Interviewer: The target is a DUF167 domain-containing protein from Chaetomiaceae: MASRAIWYELAAKQAARNTLFLRCDITTGAPTSRQGIIAITEPAIKISVAAPARERRANHAVVKVLAEALNLRESNVQIIRGIKSRVKTFTAQGWWIDEPGEDRCLRRVLEYLEEARLNGGRRR

The starting binder is a nanobody: QVQLVESGGSLVQPGGSLRLSCAASGRTDSIILMGWFRQAPGKEREFVAAILWSSGRTNYADSAKGRFTLSRDNTKNTVYLQMNSLKPDDTAVYYCAALDFSRRLLDLDEYSYWGQGTQVTVSS

Folding the sequences together gives this model.
Amino acid sequence: MASRAIWYELAAKQAARNTLFLRCDITTGAPTSRQGIIAITEPAIKISVAAPARERRANHAVVKVLAEALNLRESNVQIIRGIKSRVKTFTAQGWWIDEPGEDRCLRRVLEYLEEARLNGGRRR
Amino acid sequence: QVQLVESGGSLVQPGGSLRLSCAASGRTDSIILMGWFRQAPGKEREFVAAILWSSGRTNYADSAKGRFTLSRDNTKNTVYLQMNSLKPDDTAVYYCAALDFSRRLLDLDEYSYWGQGTQVTVSS
């Protein structure tokens, strides 16, 4: 769905990679103790980073948060939209994303993101 | 669609042990995570432990690490929380909760299903 925070595109050919898309809503300048995934909502994954509201530093901090949460290398996560905006879209690729089954992939994405949110330390 | 029923809460002396169980029934095939939260009088509900359904990975709050062990019975859709070395600070109502894939994208601050709670009291 176009309004979802998380969606998935199958490779068109065998040689191409499956791609996971993540729409995120970013808060910058947060205390270090509050950096990480703070909520996952239908329109966006809410992420807080300690980095200042400077384009390059904030974007890189979010890539690190996402890569760590998804058990991927930073090079596998790239910003593709919203470089200067609070709302940003990232792509991710990796071996478990390439495995067959969209629902299996999205299920694992949610497990990883929720695990990261719980380990971020704050939640009721 | 899913009902969670906790059992095992009791009064126990400091240093004692208890085993809580949570049985899930109904349409359980979309559960991606089950876990335990607790709420002491006058305090906010806090995370205790969770198991990711796909990977089997367990996650513990700092207050539970080393003392509590979460496990699941693959054949009964049941999770168990073995609580050892109990302290008065562990006194709370313990709630089982489940996160459902079909509701995941609506609001992470509210797990999809909750049990009724089971009282654990640690007192000399």

Where does it sit?

Designer: Mainly along the target's helix from Leu106 to Asn119, also reaching its strand at Ile40 and nearby Glu42. Numbering is sequential along each chain, with no antibody scheme. However plausible, these structures and outcomes are computed, not measured.

Interviewer: The first round combines W53Y, S54P and Y111L. Binder Trp53 has no steady contact, Ser54 grazes target Glu111, and Tyr111 hydrogen-bonds to and rests against target Glu114. Will the target be bound less tightly?

Designer: Yes, far less tightly in the prediction, with no reliable pose. Losing the tyrosine's contacts may matter, as may proline's rigidity. The start remains the running best.

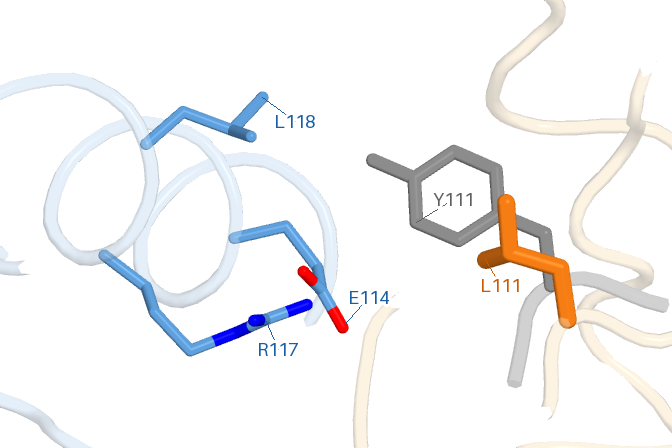
Y111L, with the old side chain gray, the new orange, and target Glu114, Arg117 and Leu118 blue. Each close-up shows one of several predicted models, with close polar atoms joined by dashes; the text goes by what most predictions agree on, which may be fewer bonds.

Interviewer: Binder Ser30 brushes target Arg107, and Arg57 forms a salt bridge with target Glu115. Do S30M and R57H make a stronger partner?

Designer: No, a much weaker one is predicted, with uncertain placement. Histidine, shorter and mostly neutral, probably cannot maintain that bridge.

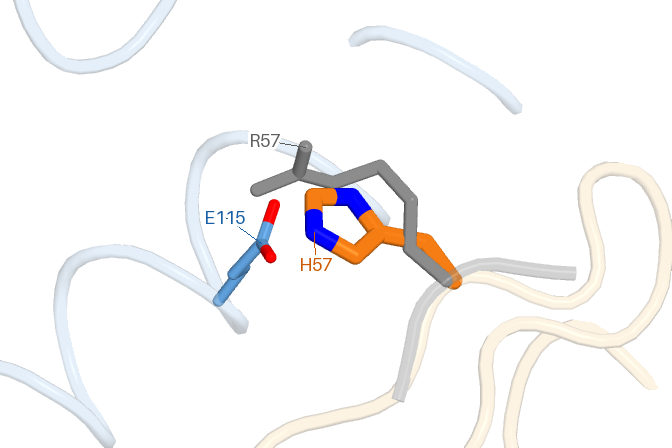
R57H laid onto the earlier pose, beside target Glu115.

Interviewer: Binder Leu33 lightly touches target Glu114 and Leu118, while Asp107 grazes target Ile40. Is L33V with D107A harmful or helpful?

Designer: Helpful, by prediction, so both enter the running best. Binder Ala107 nestles against target Thr41 and Glu42, and Asp109 gains a backbone hydrogen bond with target Ile40, though Leu105 leaves target Glu42. Removing a negative charge near that glutamate plausibly lets CDR3 settle closer.

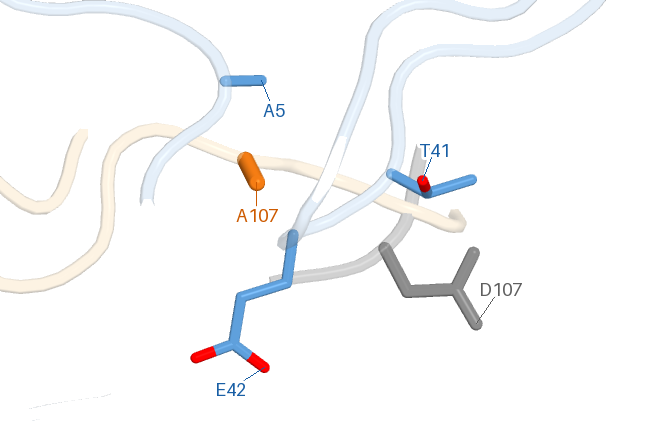
D107A near target Thr41 and Glu42, with the old binder laid onto the new pose.

Interviewer: Binder Ile32 and Leu108 both touch target Leu110, and Leu108 pairs backbones with target Ile40. Does the I32E, L108I variant hold on more tightly?

Designer: Seemingly not; its predicted grip loosens sharply, and no dependable pose emerges. I suspect the charge placed beside a hydrophobic leucine, though neither mutation is isolated.

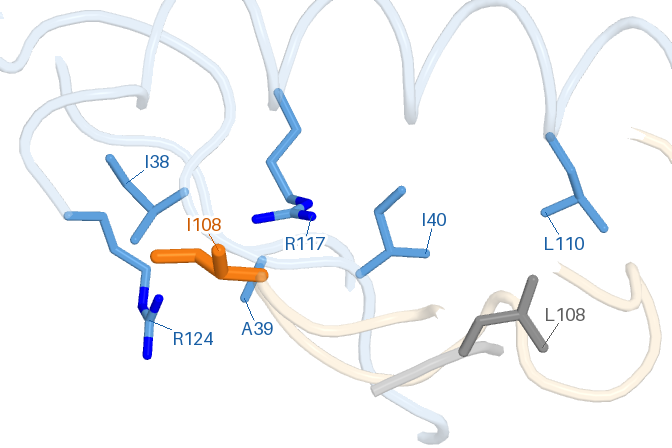
L108I laid onto the earlier pose, near target Ile40 and Leu110.

Interviewer: Binder Leu99 touches target Glu114, Asp100 has no steady partner, and Asp109 contacts target Ile40 and Thr41. Do L99E, D100G and D109S make a better binder?

Designer: Yes, a far better one computationally, and all three carry forward. Binder Ser109 keeps the backbone bond, while Glu99 and Gly100 make no steady contact. Binder Ile31, Ile32 and Asn59 gain contacts along the target helix, though Asn59 also loses one. The loops may settle differently, but the contacts hardly explain so large a gain.

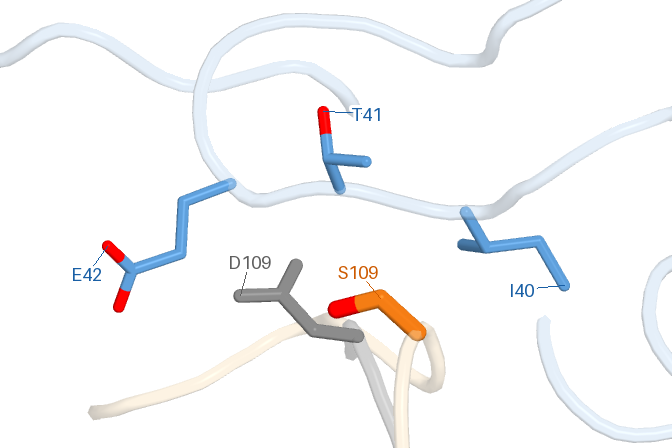
D109S beside target Ile40, Thr41 and Glu42.

Interviewer: Binder Ala50 skims target Leu118, while Phe101 lies against target Asp103, Leu106, Arg107 and Leu110. Will binding be looser after A50P and F101I?

Designer: Yes, much looser, the prediction says, without a trustworthy pose. Isoleucine probably cannot cover the ring's broad patch, and proline could distort the start of CDR2.

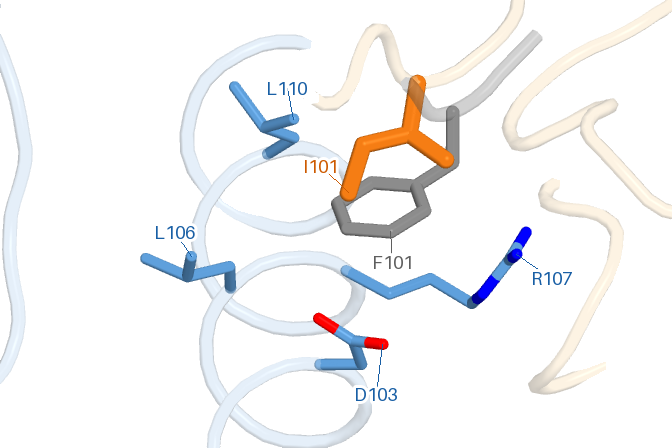
F101I among target Asp103, Leu106, Arg107 and Leu110.

Interviewer: Binder Leu105 again touches target Glu42, Ala107 meets target Thr41 and Glu42, and Ser109 bonds to target Ile40. Do L105S, A107S and S109D give the target a stronger partner?

Designer: No, a weaker one is expected. Binder Ser105 hydrogen-bonds to target Glu42 and the strand contacts persist, but binder Phe47 and Ser54 lose target Leu118 and Glu111, respectively. Local gains may come at the helix contacts' expense.

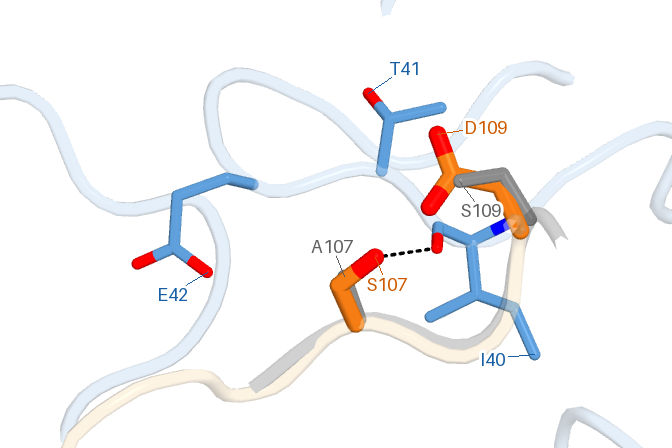
A107S and S109D alongside target Ile40, Thr41 and Glu42.

Interviewer: Binder Phe101 covers the patch around target Leu110, and Tyr111 holds target Glu114. Is F101S with Y111G harmful or helpful?

Designer: Very harmful, apparently: the prediction finds no convincing placement. Removing both rings likely strips away much of the packing surface.

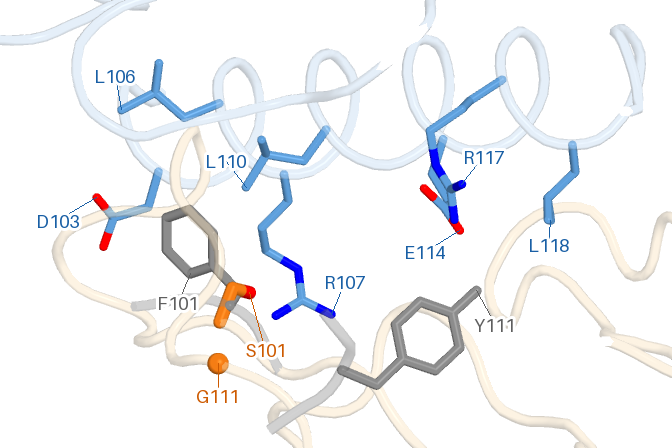
F101S and Y111G laid onto the earlier pose, near target Leu106, Leu110 and Glu114.

Interviewer: What about F101L and Y111M at those same contacts, plus S30N where the serine brushes target Arg107? Does that hold on more tightly?

Designer: Seemingly not; the modelled grip is far looser and the pose unresolved. Hydrophobicity alone may not replace the rings, although S30N could contribute.

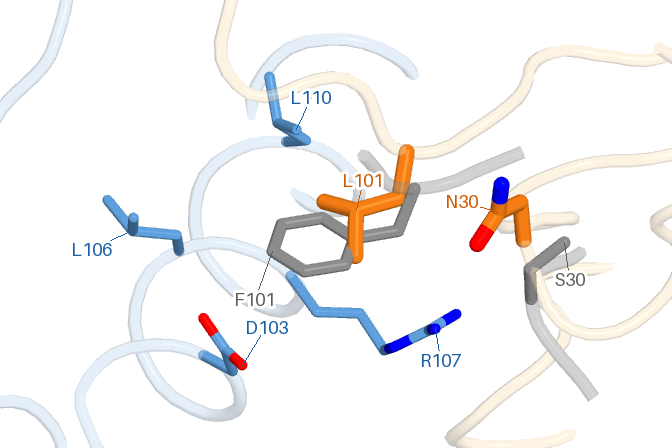
F101L and S30N with target Asp103, Leu106, Arg107 and Leu110.

Interviewer: Binder Arg57 pairs with target Glu115, while Leu105 and Ala107 meet target Glu42. Does the R57Y, L105R, A107H version beat the running best?

Designer: No, it is predicted to bind more poorly. Binder Tyr57 touches target Glu115 and Leu118 and hydrogen-bonds to target Asn119, but the salt bridge is gone. Arg105 keeps target Glu42, whereas His107 loses it. The new contacts presumably fail to repay the losses.

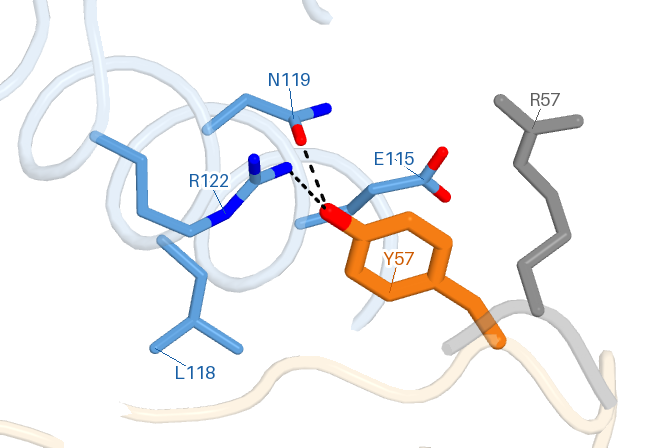
R57Y near target Glu115, Leu118 and Asn119.

Interviewer: Binder Asp29 bonds through its backbone to target Arg107, and binder Leu106 touches the target's Ile6 and Leu106. Will D29E and L106Y loosen binding?

Designer: Yes, greatly, in a prediction with no settled pose. Tyrosine may be too bulky for that hydrophobic spot.

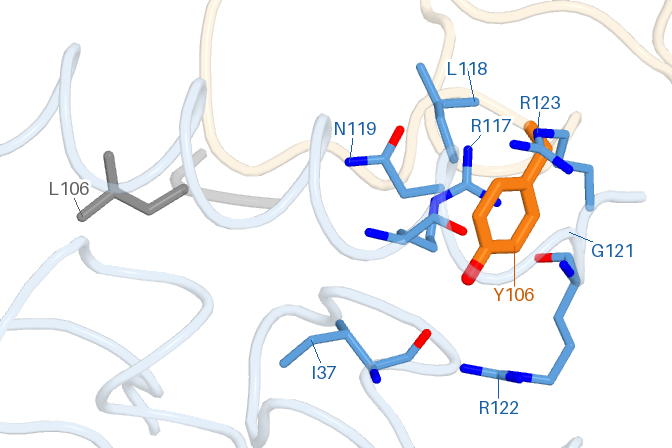
L106Y laid onto the earlier pose, with target Ile37, Arg117 and Leu118 among the residues drawn.

Interviewer: Binder Leu108 rests on target Ile40 and Leu110, and Tyr111 hydrogen-bonds to target Glu114. Do L108M and Y111F make a stronger partner?

Designer: No, a far weaker one, as computed. Met108 keeps the leucine's contacts and adds target Glu114, but Phe111 leaves that glutamate for a backbone bond with target Arg124. This points to the tyrosine's hydroxyl without isolating it.

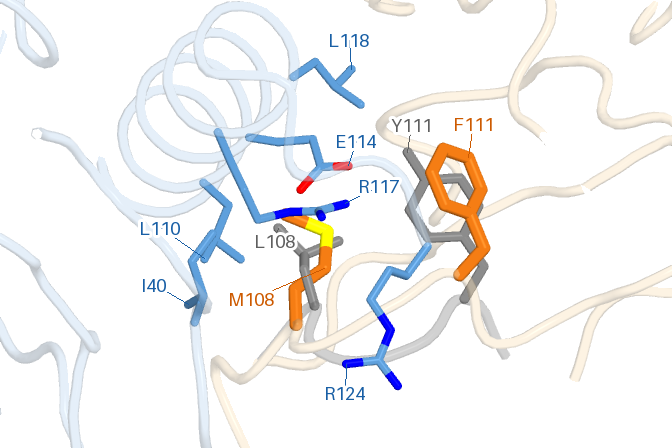
L108M and Y111F with target Ile40, Leu110, Glu114 and Arg124.

Interviewer: Binder Leu105 leans on target Glu42, and Leu108 on target Ile40 and Leu110. Is L105V with L108I harmful or helpful?

Designer: Helpful, the prediction suggests, and both join the running best. Val105 retains target Glu42; Ile108 keeps its backbone bond and packing with target Ile40, trading target Leu110 for Glu114. Beta-branched residues may favor an extended backbone along the strand. This also casts suspicion on I32E in the earlier pairing, although the background differs.

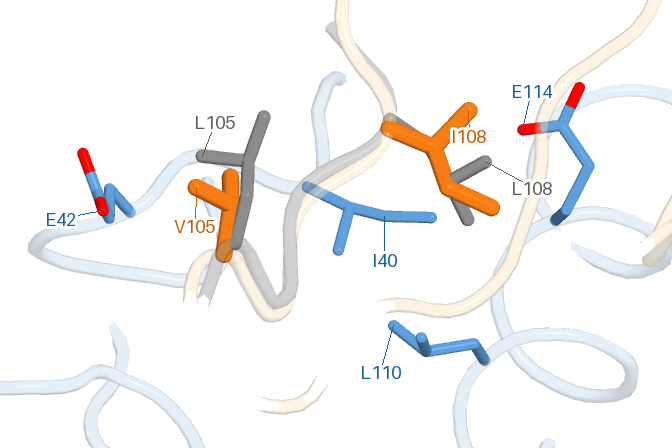
L108I and L105V with target Ile40, Glu42, Leu110 and Glu114.

Interviewer: Binder Trp53's backbone bonds to target Glu111, its Leu106 meets target Ile6 and Leu106, and its Ala107 meets target Thr41 and Glu42. Do W53K, L106V and A107M tighten the hold?

Designer: Seemingly not; the predicted grip slackens drastically, leaving no credible pose. Valine may fall short of its partners, or methionine may crowd the strand.

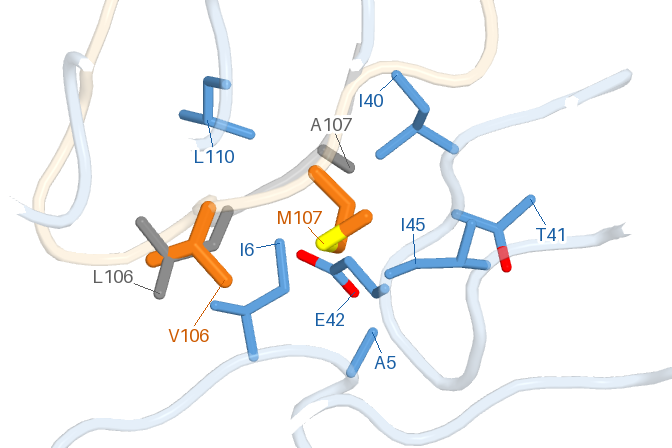
L106V and A107M near target Ile6, Thr41 and Glu42.

Interviewer: Binder Ser30 grazes target Arg107, and Ile108 touches target Ile40 and Glu114. Is the S30N, I108V version a better binder?

Designer: No, it is modelled as far poorer, with doubtful placement. Valine may pack less fully, but S30N appears in another heavy loss too, so the cause is unclear.

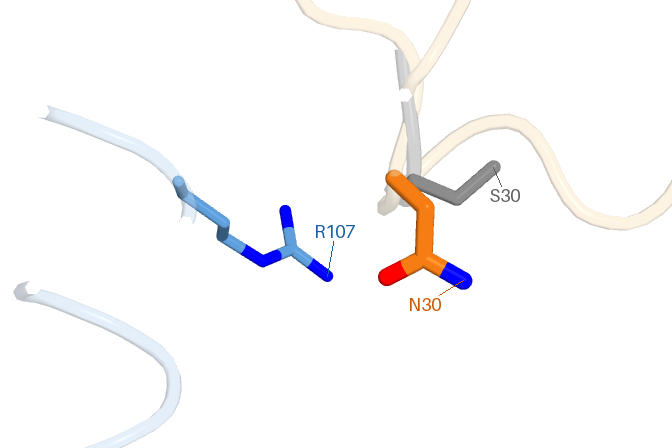
S30N laid onto the earlier pose, beside target Arg107.

Interviewer: Binder Arg103 forms salt bridges with target Glu102 and Asp103, though close to the target's like-charged Arg4. Binder Ala107 touches target Thr41 and Glu42. Will R103W and A107H loosen binding?

Designer: Yes, a large loss is predicted. Trp103 lies against target Arg4 and Leu106 without either bridge, His107 loses target Glu42, and binder Leu106 shifts to target Leu110. Charge pairing probably outweighs the nearby repulsion, though histidine may share the blame.

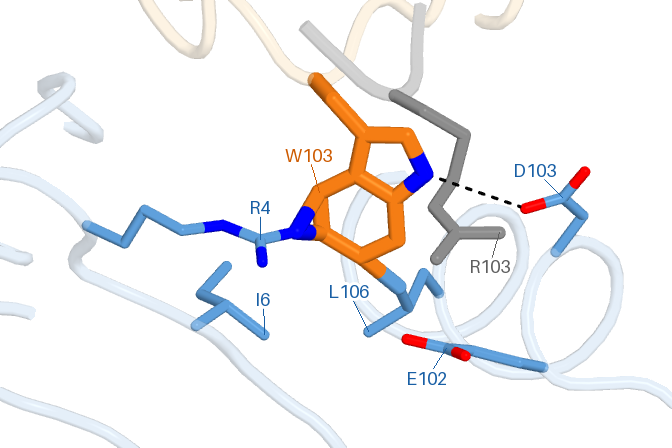
R103W among target Arg4, Glu102, Asp103 and Leu106.

Interviewer: Which design comes out best overall?

Designer: The one carrying L33V, L99E, D100G, L105V, D107A, L108I and D109S, predicted to bind far better than the start: QVQLVESGGSLVQPGGSLRLSCAASGRTDSIIVMGWFRQAPGKEREFVAAILWSSGRTNYADSAKGRFTLSRDNTKNTVYLQMNSLKPDDTAVYYCAAEGFSRRVLAISEYSYWGQGTQVTVSS

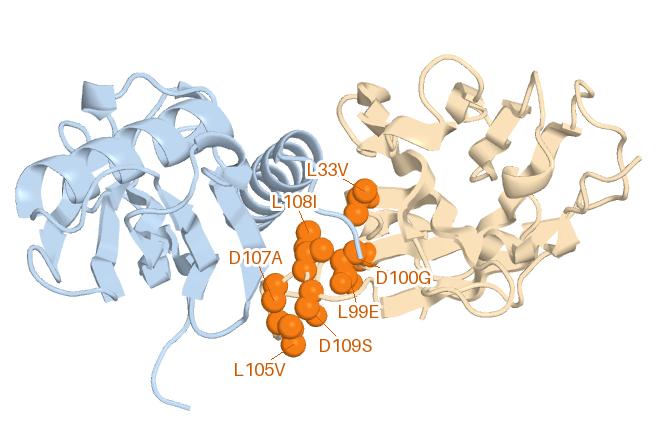
The final complex, with target pale blue, binder pale orange and changed side chains as orange spheres.

Interviewer: What does this target want from a binder?

Designer: Since the mutations come in groups, individual preferences are inferred. Along the helix, the predictions favor binder Phe101's ring over target Leu106 and Leu110, with hydrophobic binder Ile32 and Leu106 nearby. They also favor partners for the target's acids: Arg103 for Glu102 and Asp103, Ser54 and the CDR2 backbone for Glu111, Tyr111 for Glu114, and Arg57 for Glu115.

At the strand, they favor backbone pairing with target Ile40 and uncharged binder residues: Val105, a small Ala107, Ile108 and Ser109. They disfavor removing those rings or arginines, adding bulk or negative charge at binder position 107, and putting proline into CDR2.